The target is the plasmid maintenance system killer protein from Duganella.

Target sequence: MSFQAKEIRHKGLQRFWNSAGKDTSGISASKAKVTRAILVHLHTARSLDDLRGGLGVSKNFKQLSGHACRYSIEVNANWRITFDCADPHSGELTNIDLEDLHRRGGAKRH

Starting nanobody, numbered sequentially along the chain: QVQLVESGGGLVQAEGSLRLSCLVSGDDIGYNVLGWYRQAPGKQREFVARIVGETYFTYADSVRGRFTISKDNSKKTLYLQMGSLQPEDTAVYYCRLRNFGGYWGQGTQVTVSS

A model of the two together, with the target as the first chain:
Amino acid sequence: MSFQAKEIRHKGLQRFWNSAGKDTSGISASKAKVTRAILVHLHTARSLDDLRGGLGVSKNFKQLSGHACRYSIEVNANWRITFDCADPHSGELTNIDLEDLHRRGGAKRH
Amino acid sequence: QVQLVESGGGLVQAEGSLRLSCLVSGDDIGYNVLGWYRQAPGKQREFVARIVGETYFTYADSVRGRFTISKDNSKKTLYLQMGSLQPEDTAVYYCRLRNFGGYWGQGTQVTVSS
């Protein structure tokens, strides 16, 4: 699995990725290492099953209700990284975002 | 600057064992994706083993049960314990670290004789 940096829709998260972790102004700086680990795994995983195994139950990897191909991974109690994956075996990941977990129904903040 | 230095390769007889080491400098290895790859002459580089975080390990089918990946965060070192080696395991073995970029070591030669 892989993604292009342009598919990161959250601008703070995109700056974090493009700056190789140096610009944390748009994310939680105390969670920069966890955020890096999640993004690197999204970029290097071989499949959705590999993502699920590598992130474990502690990151609450799940498919979002009401979405055919959208998933979430928890960064902390408040925030999650979300993405689309159309092909579970080799697909390119798209629409990568950083969303507030206490919003119901998959509401987005950008 | 991230640098990766492999060691521990050499010549070994079939059914033998080797332990490869990869010293990482310039980054913390606790939050990275780390792995071993190998390239036999005339072939493309292939996946061998990967560790994600502290507890998730994956292996190529050809090495499962014979090879064990591990790491020591305090020593910034990735390991590959290779057992039951066969001539088809002969290759240059590369360490890889994935953070925002991808970094390769220079490789260490493993040669398994019959």

All the structures and binding outcomes here are computed predictions, not measurements.

## Variant 1

For the Y31D/T58N/F100Y variant, predicted affinity declines sharply. In the parent, our best design so far, Tyr31 rests against target Lys33, and Phe100 nestles among target Phe16, Trp17, Ala20, Gly21 and Arg36. The variant has no reliable bound structure, so we cannot tell which mutation does the damage. We keep the starting design.

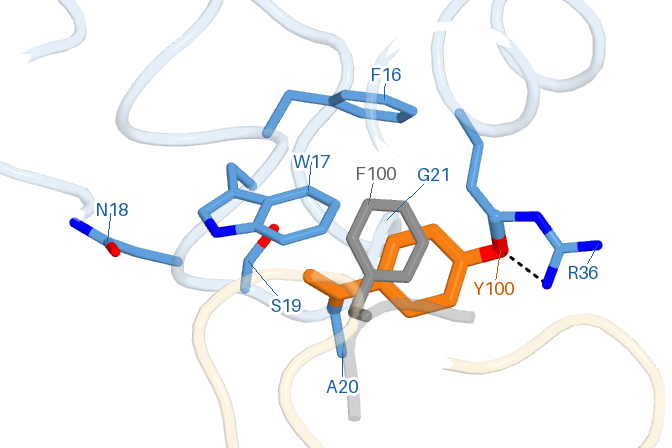
F100Y near target Phe16, Trp17 and Arg36, with the old side chain gray, the new one orange and target residues blue. Throughout, dashed lines are the polar contacts of just the one model drawn; only those that persist from model to model count as bonds in the text.

## Variant 2

According to the prediction, V52L/G53S/R98W makes the binder better at holding the target. Leu52 stays against target His41 and adds a backbone hydrogen bond to it. Ser53, replacing a glycine with no lasting contact, hydrogen-bonds to the backbone of target Gly53. Trp98 still touches target Thr44 but lacks arginine's bond to His43.

The new bonds may outweigh the losses, which include binder Arg50's salt bridge to target Asp50, though no single mutation can take credit. This becomes the parent.

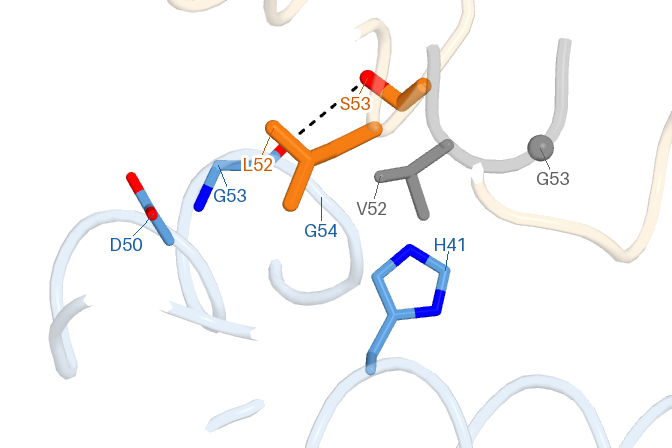
V52L/G53S beside target His41, Asp50, Gly53 and Gly54.

## Variant 3

When Y56H is introduced into the parent, predicted binding falls steeply. Tyr56 lies against target Asp50 and Gly53, hydrogen-bonding to Asp50 and the Asp49 backbone. With histidine, no convincing complex emerges; perhaps its smaller, more polar ring covers this surface poorly. Tyrosine stays.

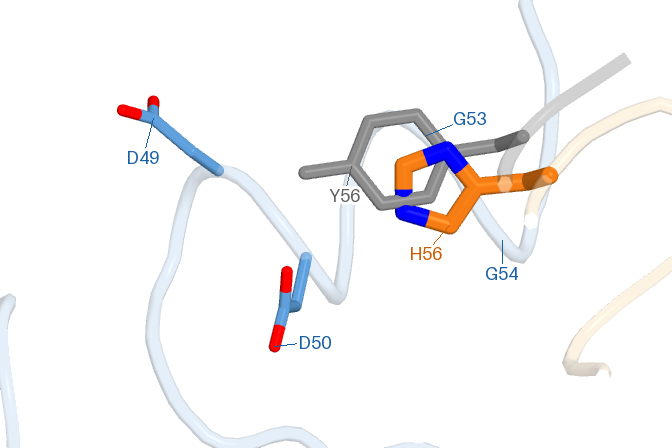
Y56H with target Asp49, Asp50, Gly53 and Gly54.

## Variant 4

The L52G/Y56F/F100Y variant seems, by computation, to bind far less strongly than the parent. It removes the leucine touching target His41 and the hydroxyl near target Asp50, while adding a hydroxyl at the target's Phe16 and Trp17 patch. Its placement is uncertain and the effects cannot be separated. The parent stands.

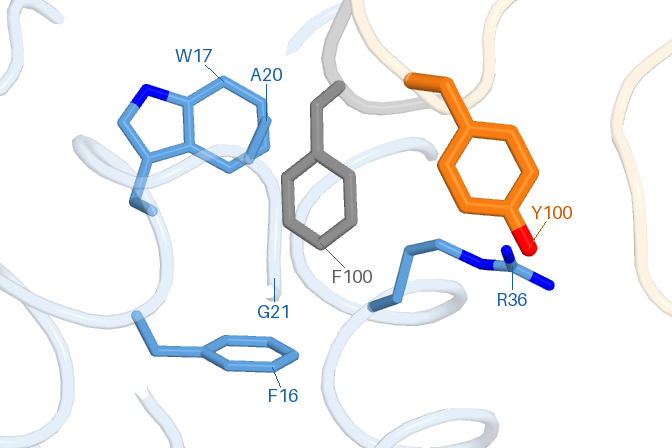
F100Y, overlaid on the parent's pose, near target Phe16, Trp17 and Arg36.

## Variant 5

D27E/R50K/Y56W is expected to render the binder much less potent at binding. In the parent, Asp27 forms a salt bridge with target Arg36, Arg50 bonds to the backbone of target Thr44, and Tyr56 bonds to target Asp50. The mutations preserve charge or aromaticity, yet yield no dependable pose, suggesting that shape and reach matter too. None is kept.

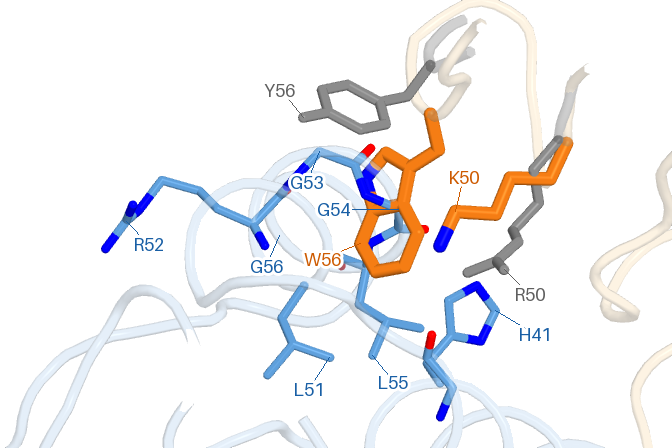
R50K/Y56W, overlaid on the parent's pose, near target His41, Thr44 and Gly53.

## Variant 6

For the Y31L variant, computed affinity improves. Tyr31 touches target Lys33 and Val34; leucine instead meets Val34, Ala37 and Lys59 and makes a backbone hydrogen bond with His41. Binder Asn32 gains a bond to target Arg36, although Leu52 loses its bond to target His41 and Val33 leaves target Val40. A compact aliphatic side chain plausibly fits this largely nonpolar stretch of helix better. We carry Leu31 forward.

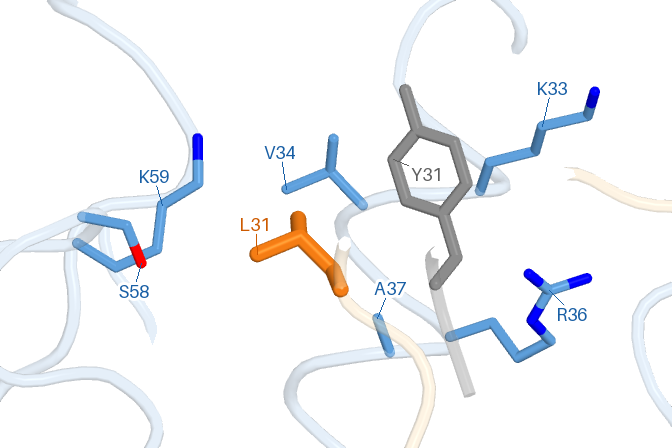
Y31L among target Lys33, Val34, Ala37 and Lys59.

## Variant 7

According to the prediction, L52R/Y56S makes the binder far worse at holding the target. Where Leu52 now simply touches target Asp50, arginine forms a salt bridge and also hydrogen-bonds to target Thr44. Ser56, however, retains only target Gly53, giving up tyrosine's contacts with Asp49 and Asp50. Losing the ring may cost more than the new polar bonds repay. We discard both mutations.

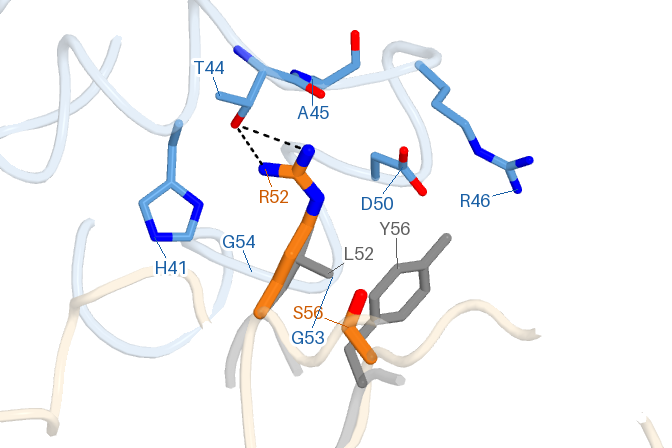
L52R/Y56S near target His41, Thr44, Asp50 and Gly53.

## Variant 8

When V33P/G102S enters the parent, modelled binding improves. Val33 touches target His41, whereas Pro33 reaches both Val40 and His41. Binder Asn32 also settles against target Ala37, and Leu52 returns to target His41. Binder position 102 has no persistent contact before or after. Proline may steady the first binding loop, CDR1, but its effect is not isolated. Both mutations go forward.

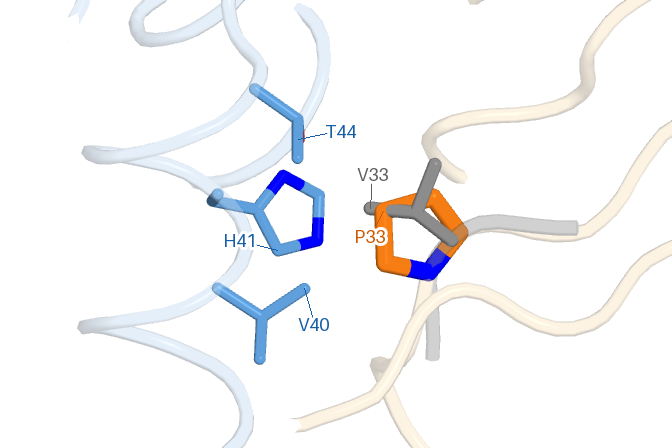
V33P beside target Val40, His41 and Thr44.

## Variant 9

The L31F/T58V/S102T variant appears, in the prediction, to bind less strongly than the parent. Phe31 keeps leucine's contacts and adds target Leu55, Val58 touches target Arg46 just as threonine does, and Thr102 remains unengaged. These contacts do not explain the decline. We keep the parent.

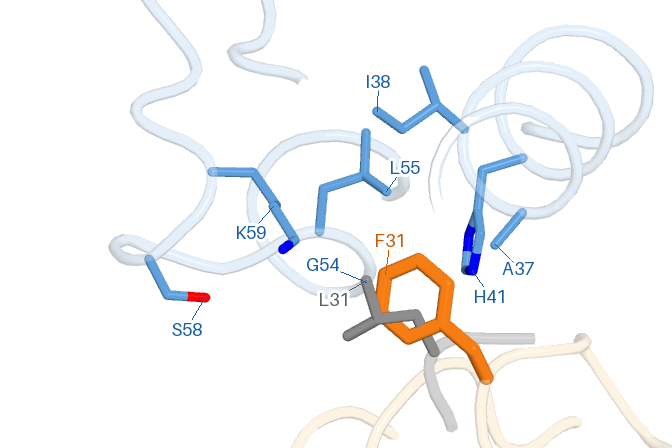
L31F among target Ala37, His41, Leu55 and Lys59.

## Variant 10

L31T/T58N/F100K is predicted to leave the binder far less potent at binding, with no credible docked arrangement. It shortens the leucine against target Ala37, changes the threonine beside target Arg46, and replaces the ring against target Phe16 and Trp17. Lysine plausibly suits that nonpolar patch poorly, especially near positively charged target Arg36, but the blame may be shared. The parent remains.

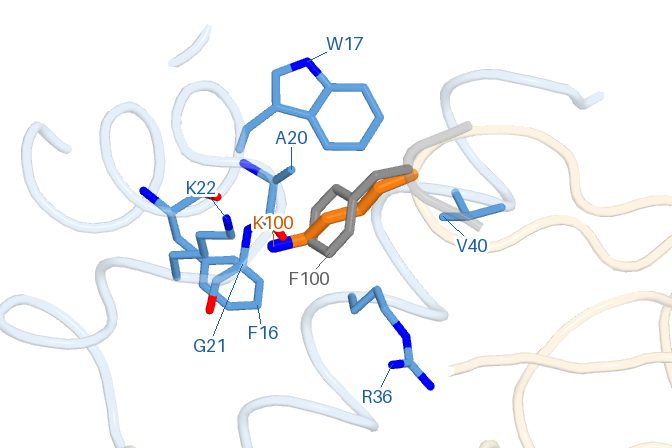
F100K, overlaid on the parent's pose, near target Phe16, Trp17 and Arg36.

## Variant 11

For the L34I/T58N variant, predicted affinity rises. Thr58 leans on target Arg46; Asn58 instead hydrogen-bonds to target Asp50, whose carboxylate is a natural partner for an amide. Binder position 34 makes no stable contact either way, so any contribution is probably indirect. Leu31 regains target Val34 while leaving Lys59.

Notice that T58N also appears in two badly weakened variants: a poor combination need not condemn each member. We adopt both mutations.

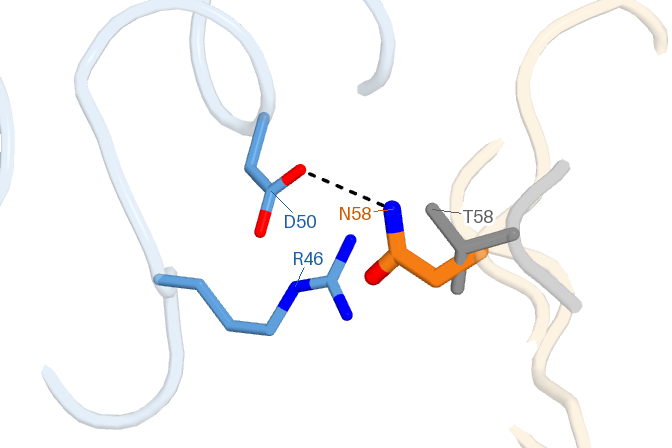
T58N with target Arg46 and Asp50.

## Variant 12

According to the prediction, N58W/N99M greatly loosens the binder's hold. In the parent, Asn58 bonds to target Asp50 and Asn99 rests against target Arg36. Larger, more hydrophobic side chains may sit badly beside these charges, though there is no trustworthy complex to inspect. Both asparagines stay.

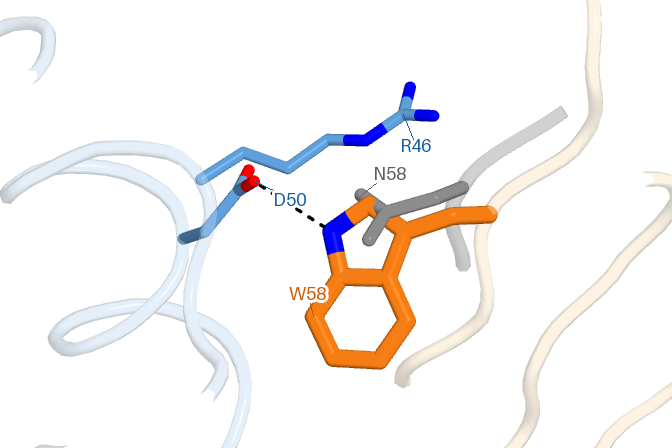
N58W beside target Arg46 and Asp50.

## Variant 13

When D28T/L31N/T55K is introduced, computed binding drops sharply. Thr28 loses aspartate's salt bridge to target Lys33. Asn31 abandons target Val34 and Ala37 and only grazes His41, while Lys55, like the threonine before it, finds no steady partner. Binder Asp27 also loses its bridge to target Arg36. CDR1 seems to lose both charge pairing and nonpolar contact, and we retain the parent.

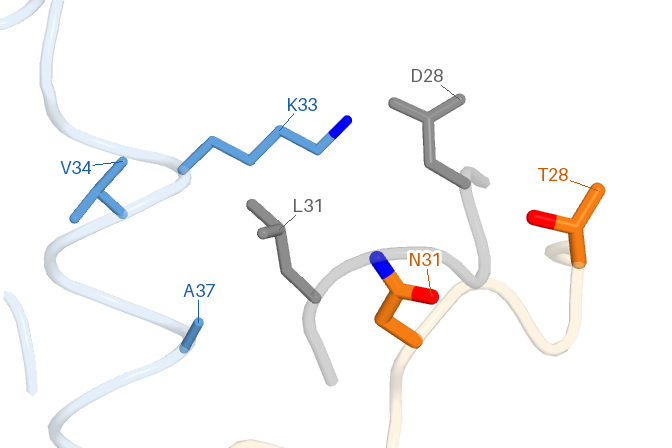
D28T/L31N near target Lys33, Val34 and Ala37.

## Variant 14

The P33F variant seems, as modelled, to bind far more weakly than the parent. Phenylalanine keeps proline's contacts with target Val40 and His41 and adds Ala37. But binder Asp27 and Asp28 both lose their salt bridges, and Leu31 leaves target Val34. The bulky ring probably displaces the rest of the loop. Proline stays.

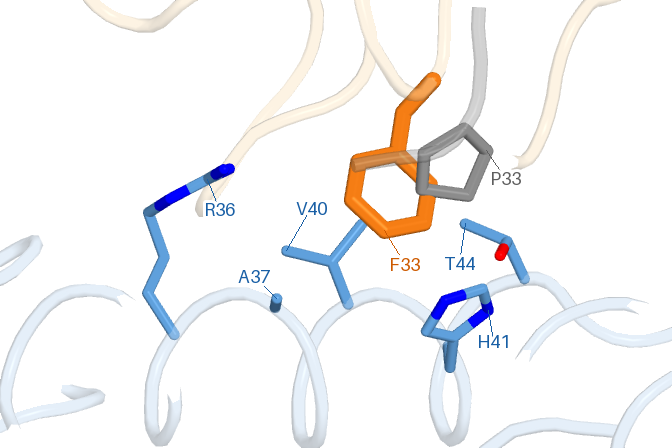
P33F against target Ala37, Val40 and His41.

## Variant 15

N58W alone is expected to render the binder much less potent at binding. It removes the amide that bonds to target Asp50, and no reliable pose results. So this mutation suffices for a large loss without N99M. Since earlier parents manage with threonine, bulk is a likelier cause than the missing bond alone. We keep Asn58.

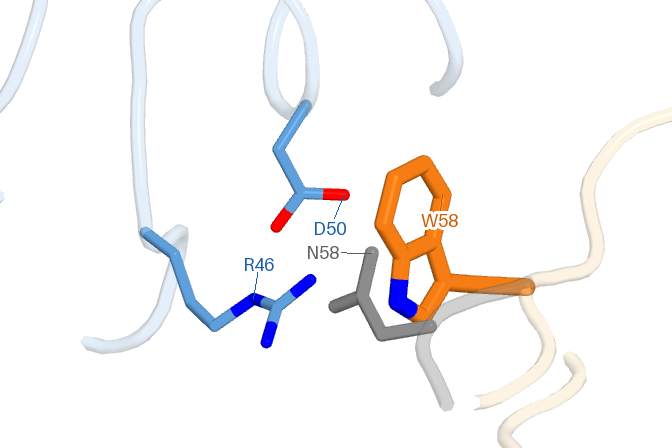
N58W with target Arg46 and Asp50.

## Variant 16

For the Y56F variant, predicted affinity holds roughly steady. Phenylalanine loses tyrosine's hydrogen bond to target Asp50 but still covers Asp49, Asp50 and Gly53. Set beside the histidine result, this suggests that the six-membered ring matters more than its hydroxyl. The parent stays unchanged.

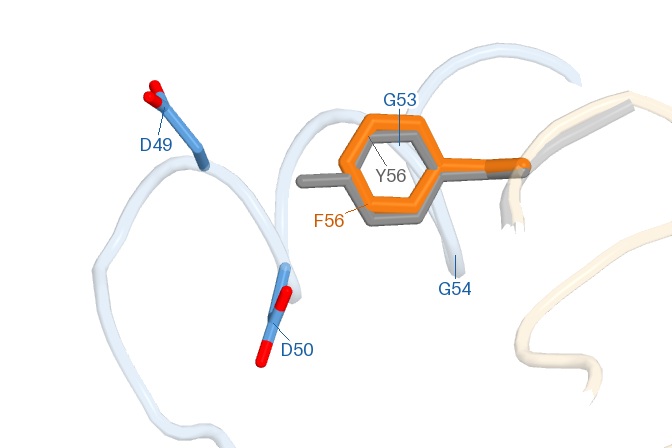
Y56F beside target Asp49, Asp50, Gly53 and Gly54.

## What this target wants

The best design is variant 11, carrying Y31L/V33P/L34I/V52L/G53S/T58N/R98W/G102S, and it is predicted to bind far better than the start.

Its sequence: QVQLVESGGGLVQAEGSLRLSCLVSGDDIGLNPIGWYRQAPGKQREFVARILSETYFNYADSVRGRFTISKDNSKKTLYLQMGSLQPEDTAVYYCRLWNFGSYWGQGTQVTVSS

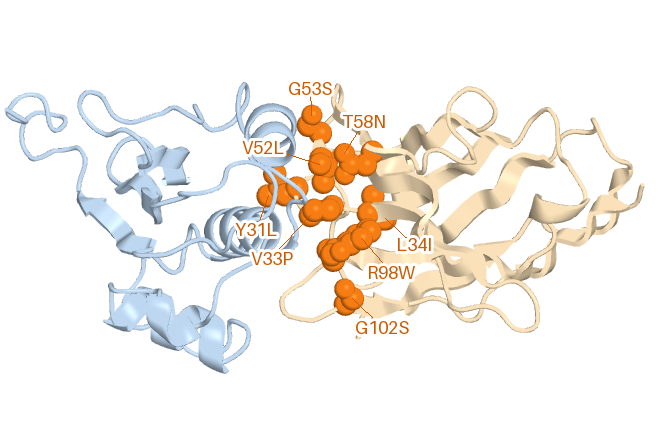
The final complex, with the target pale blue, the binder pale orange and side chains that differ from the start as orange spheres.

In the binder's CDR1, the predictions favor acidic Asp27 and Asp28 opposite target Arg36 and Lys33, with compact, nonpolar Leu31 and Pro33 along target Val34, Ala37, Val40 and His41.

In CDR2, they favor tyrosine or phenylalanine at 56 and, with support only from combined mutations, nonpolar Leu52 and the small hydrogen-bonding Ser53 and Asn58. Target Asp50 is the hub here, also pairing with binder Arg50 in the final model. In CDR3, the favored design places aromatic Trp98 on target Thr44 and Phe100 against target Phe16 and Trp17.

The predictions argue against bulky rings at binder positions 33 and 58 and histidine at 56. Less directly, they discourage polar replacements at 31 or 100, and any mutation that gains a local contact at the cost of the CDR1 salt bridges.